A tyrosine on one of the target's helices is the landmark of this site, with side chains from two binder helices gathered around it. The target is a DUF7793 domain-containing protein from Micrococcaceae, and the binder is a three-helix minibinder of 71 residues.

Target sequence: MRPAGAEAWPTGLGEIVMGSEQRFSPSYSLSDDGDFLRVQWTPGVTIEADDMRSKIAAVIAMSPQGRRPLLVDIGPLERISPEAKELVIQERYSTRTAVVGADDVGRVITAFHYRAATPSRYFTQESDAIEWLLEDVVPR

Starting binder: MTPAERYLAGVAEKVVGNEKLSPASMRPIIEEIREFIGEIDPDPGRQPPETAEFEKRVYREMIARLERRLQ

Predicted structure:
């Protein structure tokens, strides 16, 4: 029995459980806004390595024509584990990552992006984030 | 200055320059930075020692400035 695929995962919360490698935890949502991908972390989440690994895999799966601009709305998150931070630093899954949060607390919690190879920037206004994501990128 | 160092300096400038930070916001920021400083280690082949020292220096300066505002 594969850990992915048709096997259901007991969560009790209506978690999306899919056949092969489409497992999404309830800690985020992912959508395609046409010119960029959007991740929304669940308010109040502690982001663990498994959550981040899942998010990265999902973004890659929605990028079959190559890496795309990514908007990440962090909301009021509790914490990001050191292991989850390392995944973001080491992996390449977007052309640019705009992190959108409410204030400078979010700016500090997500400051580890300075170590990422992918260009990353923090914004407190989504419209500014979208403008930056699209200024030098030609979507396919 | 490297792009990474410029990014971190920018974060520090925004945070320290934010006159509207409340004590309720400054305390968790200081704690996050202290935790992160403890996670910074030079790793042969991953990050030069001088870059790690720059990062620690920036974060320590942020703490010092925020703590002065809390007094």
């Amino acid at each position: 029995m594969r850990p992915a695929g048709a096997e259901a995962w007991p969560t009790g919360l209506g978690e999306i459980v899919m056949g092969s490698e489409q497992r999404f935890s309830p800690s985020y949502s992912l959508s395609d806004d046409g010119d960029f991908l959007r991740v929304q972390w669940t308010p109040g989440v502690t982001i663990e390595a498994d959550d981040m690994r899942s998010k990265i895999a999902a973004v890659i799966a929605m990028s079959p024509q190559g890496r795309r601009p990514l908007l990440v709305d962090i909301g009021p998150l509790e914490r990001i584990s050191p292991e989850a931070k390392e995944l973001v630093i080491q992996e390449r899954y977007s052309t640019r990552t705009a992190v959108v949060g409410a204030d400078d607390v979010g700016r500090v919690i997500t400051a580890f992006h300075y170590r990422a190879a992918t260009p990353s920037r923090y914004f407190t206004q989504e419209s500014d984030a979208i403008e930056w994501l699209l200024e030098d990128v030609v979507p396919r | 200055m490297t792009p990474a160092e410029r990014y971190l300096a920018g974060v520090a400038e925004k945070v320290v320059g934010n006159e509207k930070l409340s004590p309720a916001s400054m305390r968790p920021i200081i704690e996050e930075i202290r935790e992160f400083i403890g996670e910074i280690d030079p790793d042969p082949g991953r990050q030069p020692p001088e870059t790690a020292e720059f990062e620690k220096r920036v974060y320590r300066e942020m703490i010092a400035r925020l703590e002065r505002r809390l007094q």

That tyrosine, target Y114, meets binder A4, Y7, L8 and E55. The binder's second helix lies against target V105, V108, I109 and F112, a hydrophobic patch with charged neighbours. All structures and outcomes here are computed rather than measured, reflecting how a structure prediction model rates each variant's interface.

Each design is built on and compared with the reference, the best design so far. Substitutions are always in the binder, and target residues are labelled as such.

## Design 1: positions 28 and 31

P28R + E31Q scores far above the starting binder. Neither original residue has a steady target contact, but R28 hydrogen bonds to the backbone of target E78, while Q31 stays uninvolved. The new bond and the removal of a proline from helix 2 are plausible causes, though the substitutions are not separated. Both carry forward in the new reference.

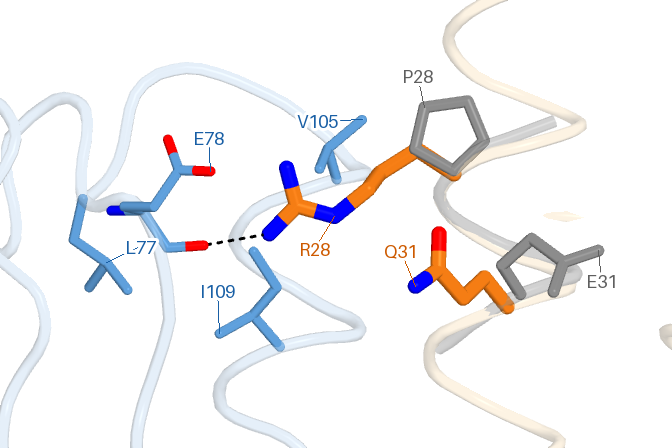
P28R + E31Q near target E78, V105 and I109, with old side chains gray, new ones orange and target residues blue. Here and below, any dashes link polar atoms that lie close in one sampled model; the discussion ignores those that don't recur across predictions.

## Design 2: positions 8 and 11

With L8R + V11R, predicted binding is greatly reduced. In the reference, L8 rests on target Y114 and V11 on target R107 and A111; the variant cannot be placed reliably. Long, charged side chains probably suit these packing positions poorly, especially beside a target arginine.

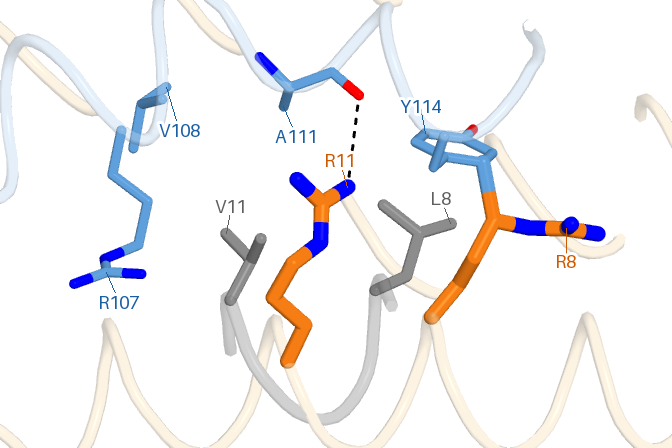
L8R + V11R with target R107, V108, A111 and Y114.

## Design 3: position 18

N18T is predicted to be very harmful. The loop residue N18 hydrogen bonds to target D104, and with threonine the model finds no dependable binding mode. Threonine can also donate a hydrogen bond, but its shorter, branched side chain may not reach the carboxylate.

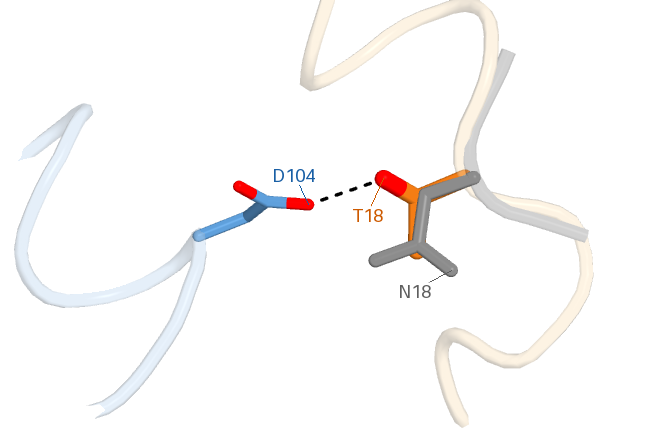
N18T beside target D104.

## Design 4: positions 7 and 29

Y7F + I29M scores far below the reference. Y7 lies against target A111, H113, Y114 and S120, of which F7 keeps only the tyrosine. M29 retains isoleucine's contacts with target V105 and V108 and adds target D104. Either the narrower contact at position 7 or the longer, more flexible methionine could be responsible.

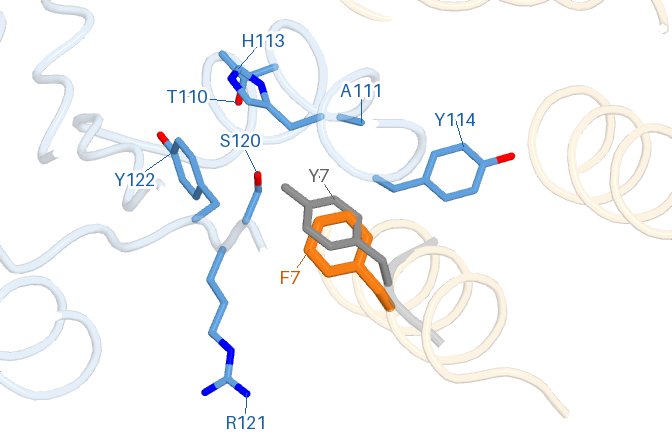
Y7F among target A111, H113, Y114 and S120.

## Design 5: positions 14 and 46

K14R + R46M leaves predicted binding essentially unchanged and is not carried forward. Like the lysine, R14 sits against the similarly charged target R107, and it also meets target D104. M46 gives up the glancing contacts of R46 with target I89, Q90 and R115. The effects may both be small, or may cancel.

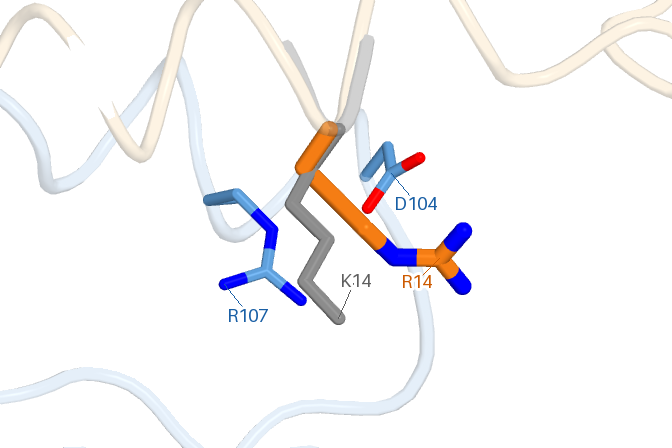
K14R beside target D104 and R107.

## Design 6: positions 29 and 46

Predicted binding is sharply reduced by I29H + R46Q, and the modelled placement becomes uncertain. I29 covers target V105 and V108, whereas R46 only grazes the target. A polar ring facing two valines is the likelier problem, although this pair cannot establish that.

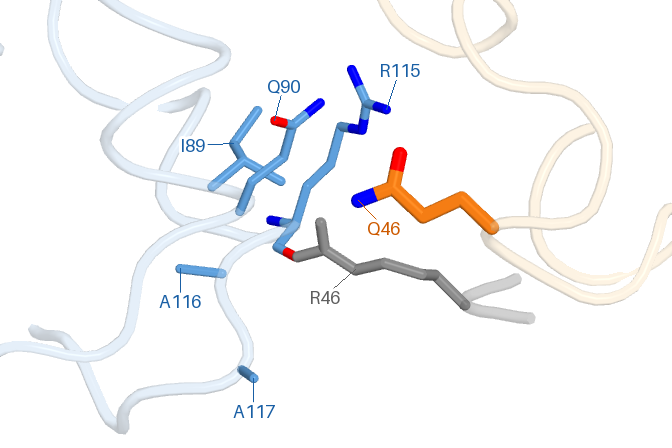
R46Q overlaid on the earlier design's pose, near target I89, Q90 and R115.

## Design 7: position 29

I29T alone scores far below the reference. No trustworthy complex emerges, so its new contacts are unknown. Threonine keeps isoleucine's branching but is smaller and carries a hydroxyl, suggesting that target V105 and V108 need a fuller nonpolar partner.

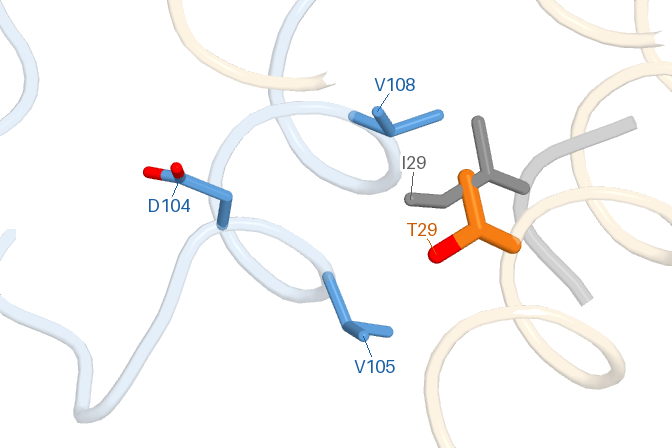
I29T with target D104, V105 and V108.

## Design 8: positions 25 and 28

S25V + R28H is predicted to be strongly harmful. V25 settles against target V105, which serine only brushed, and H28 contacts the same valine in place of arginine's hydrogen bond to the target E78 backbone. Y7 also loses target A111, and F36 loses target Y114. The result fits a useful role for arginine's reach, without clearing S25V.

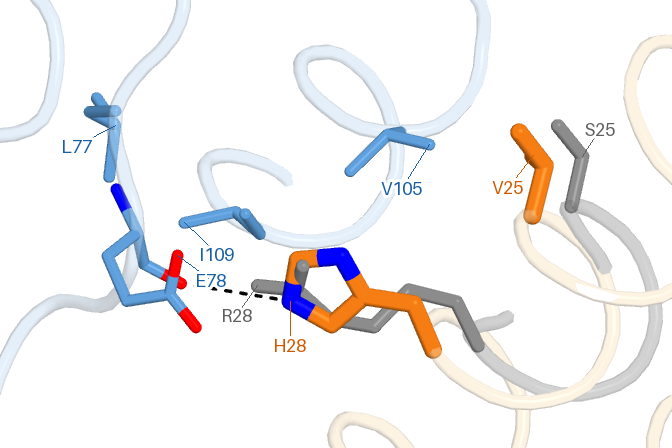
S25V + R28H near target L77, E78, V105 and I109.

## Design 9: position 21

L21H greatly reduces predicted binding. L21 only skims target D104, while H21 presses against it and forms a hydrogen bond. Elsewhere, Y7 loses target A111, and the charge of K14 is no longer close to target R107. These contacts do not explain so large a drop.

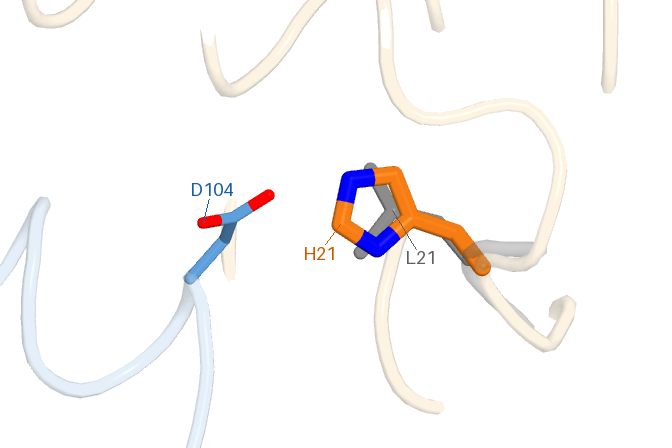
L21H beside target D104.

## Design 10: positions 14 and 15

K14N + V15R falls far below the reference. K14 originally leans on target R107 and V15 on target D104, but the variant has no well-defined binding mode. Although arginine could in principle pair with the aspartate, it may be too bulky here; the shortening at position 14 may also contribute.

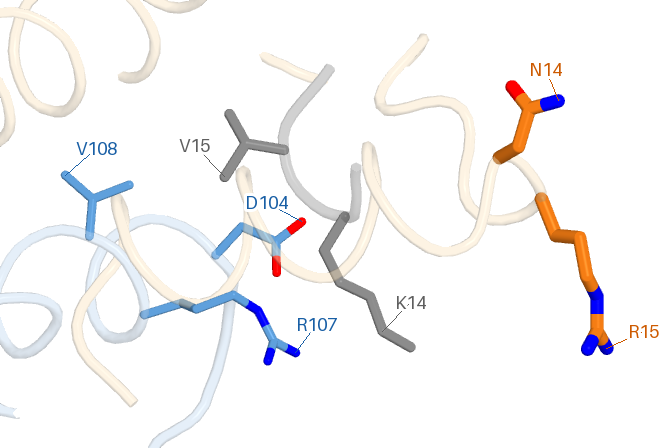
K14N + V15R overlaid on the earlier design's pose, with target D104, R107 and V108.

## Design 11: position 8

L8I is predicted to be very harmful. Leucine sits against target Y114, and its isomer leaves the model unsure where the binder belongs. With size and hydrophobicity nearly constant, shape is the likely issue: isoleucine branches nearer the backbone and is less favourable in a helix.

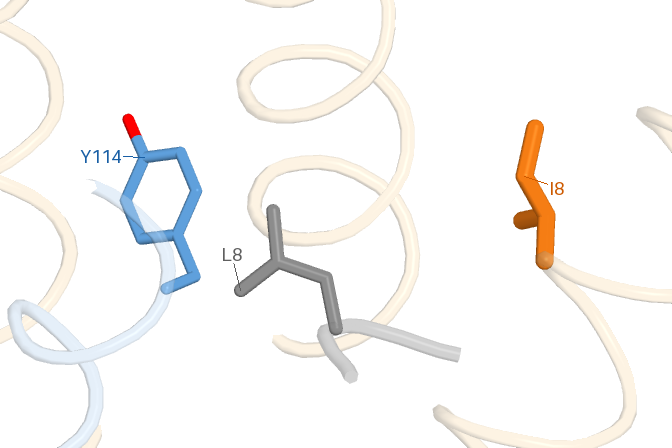
L8I overlaid on the earlier design's pose, beside target Y114.

## Design 12: position 7

Y7L is predicted to be harmless, and the reference keeps Y7. L7 holds on to target Y114 while dropping target A111, H113 and S120, so those contacts appear dispensable. F7 loses the same ones in design 4, which shifts suspicion there toward I29M without proving it.

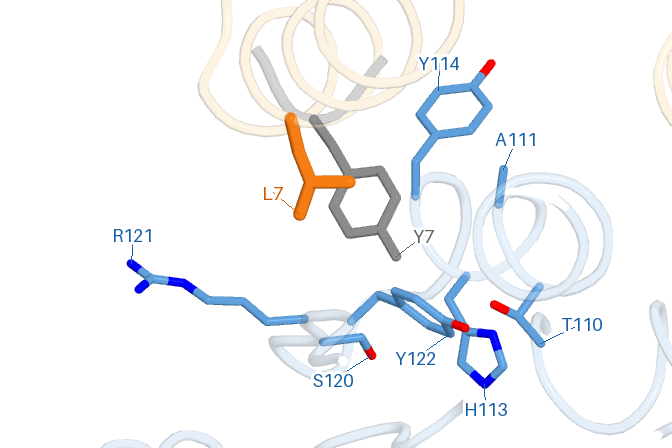
Y7L among target A111, H113, Y114 and S120.

## Design 13: position 55

E55D scores about level with the reference and is not adopted. E55 both touches and hydrogen bonds to target Y114, whereas the shorter D55 forms a salt bridge with target R115. One polar interaction seems to compensate for the other.

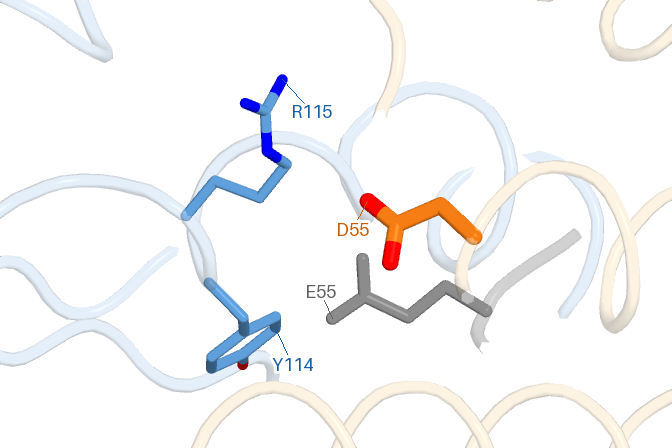
E55D with target Y114 and R115.

## Design 14: positions 14 and 33

With K14R + I33L, predicted binding is greatly improved, and both substitutions enter the reference. Their partners stay the same: target R107 for position 14 and target V108 for position 33. The differences lie elsewhere. R28 gains target V105, Q47 gains target R115, F36 trades target F112 and Y114 for target V108, and Y7 loses target A111.

The interface may be reseating itself. Since K14R brings no gain when paired with R46M, I33L is a tempting explanation, but neither substitution is tested alone.

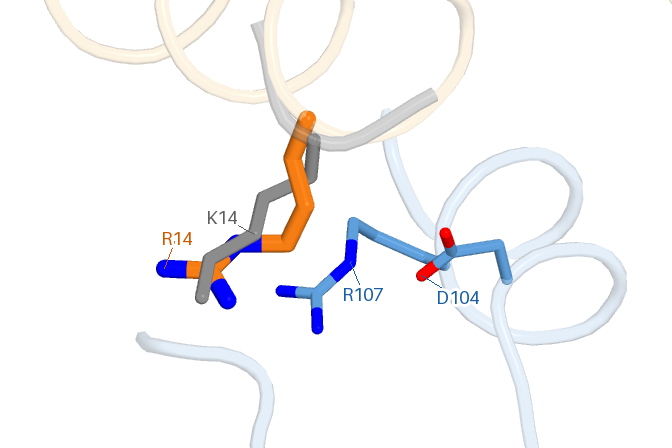
K14R with target D104 and R107.

## Design 15: positions 4 and 47

A4M + Q47K scores far below the new reference. M4 still meets target Y114, but K47 loses glutamine's hydrogen bond to that tyrosine and its packing against target R115. R28 also parts from target V105, and R46 from target E86. Crowding by methionine and repulsion between lysine and target R115 are both plausible.

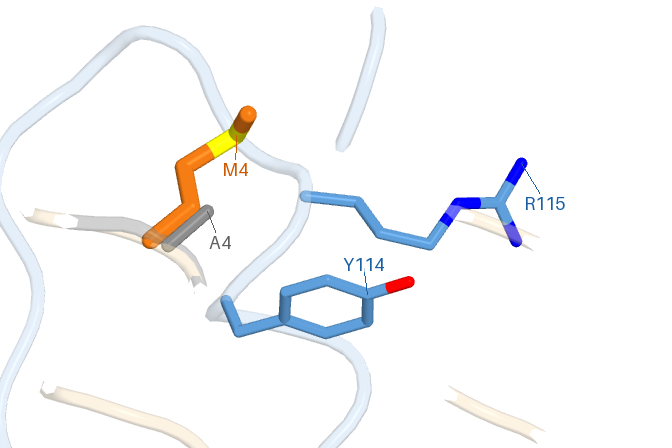
A4M near target Y114 and R115.

## Design 16: positions 21 and 36

Predicted binding is about unchanged by L21I + F36Y, so the reference stands. I21, like leucine, hardly reaches target D104. Where F36 contacts only target V108, Y36 adds target K85, A111 and F112 and hydrogen bonds to the target helix's backbone, while V15 loses target V108. The richer set of contacts brings no net predicted gain.

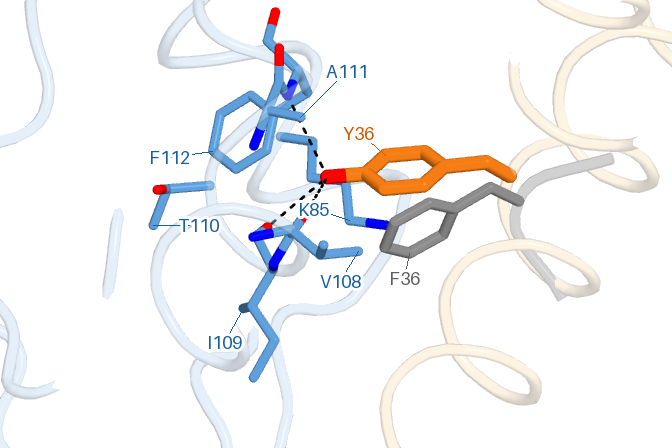
F36Y among target K85, V108, I109, A111 and F112.

## Design 17: positions 14 and 47

R14E + Q47S scores below the reference. E14 still lies against target R107, now with the opposite charge, but it also sits close to the negative target D104. S47 keeps only faint contact with target Y114 and R115, losing glutamine's hydrogen bond. Either the new repulsion or the shorter reach could account for the decline.

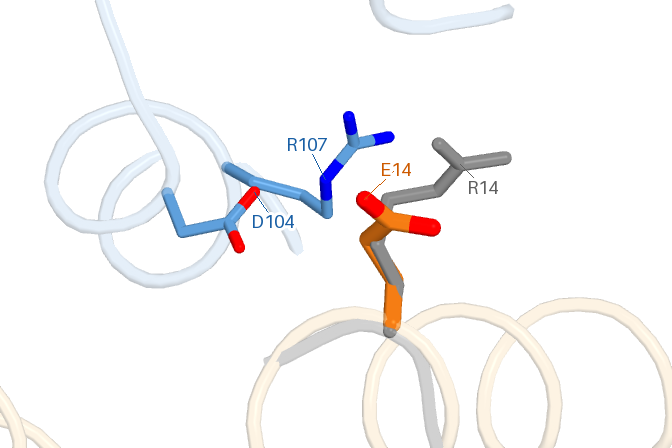
R14E beside target D104 and R107.

## Design 18: position 32

E32L is predicted to be helpful and is carried forward. Both side chains rest on target I109, and leucine probably suits that nonpolar surface better than a carboxylate does. R28 also exchanges its contact with target V105 for a salt bridge to target E78, perhaps because a glutamate one helical turn away no longer competes for it.

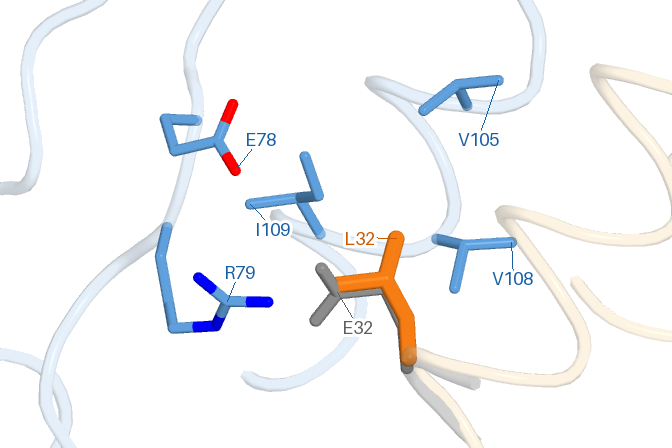
E32L with target E78, R79, V105, V108 and I109.

## What the predictions favor

Design 18 is the best overall and scores far above the start, with a confidently modelled interface. It carries K14R + P28R + E31Q + E32L + I33L.

Final binder: MTPAERYLAGVAERVVGNEKLSPASMRRIIQLLREFIGEIDPDPGRQPPETAEFEKRVYREMIARLERRLQ

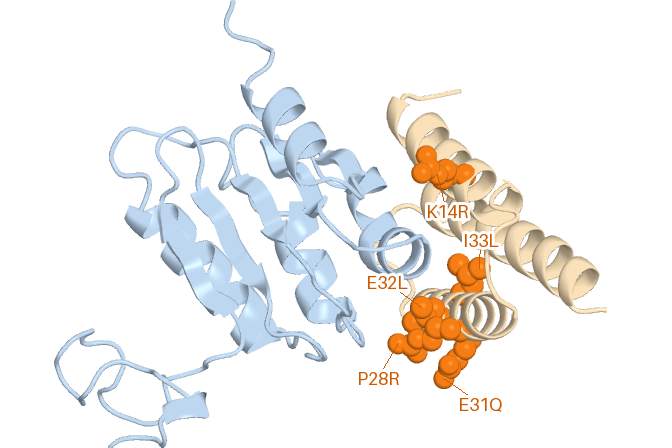
The final complex, with the target pale blue, the binder pale orange and side chains that differ from the start as orange spheres.

Around target Y114, the predictions favor nonpolar packing of a particular shape, above all leucine at binder position 8. Position 7 accepts tyrosine or leucine, and position 55 either acidic residue. A4 and Q47 are sensible to keep, although they are only varied in pairs. Across target V105, V108 and I109, the preferred binder face is aliphatic, formed by I29, L32 and L33.

At the polar edges, the predictions favor N18 as a hydrogen bond donor to target D104 and, on evidence from paired substitutions, a long, basic R28 reaching target E78. Position 14 tolerates a positive charge despite target R107. The substitutions to avoid are isoleucine at 8, threonine at 18, histidine at 21 and polar residues at 29, along with, less certainly, arginine at the packing positions 8, 11 and 15.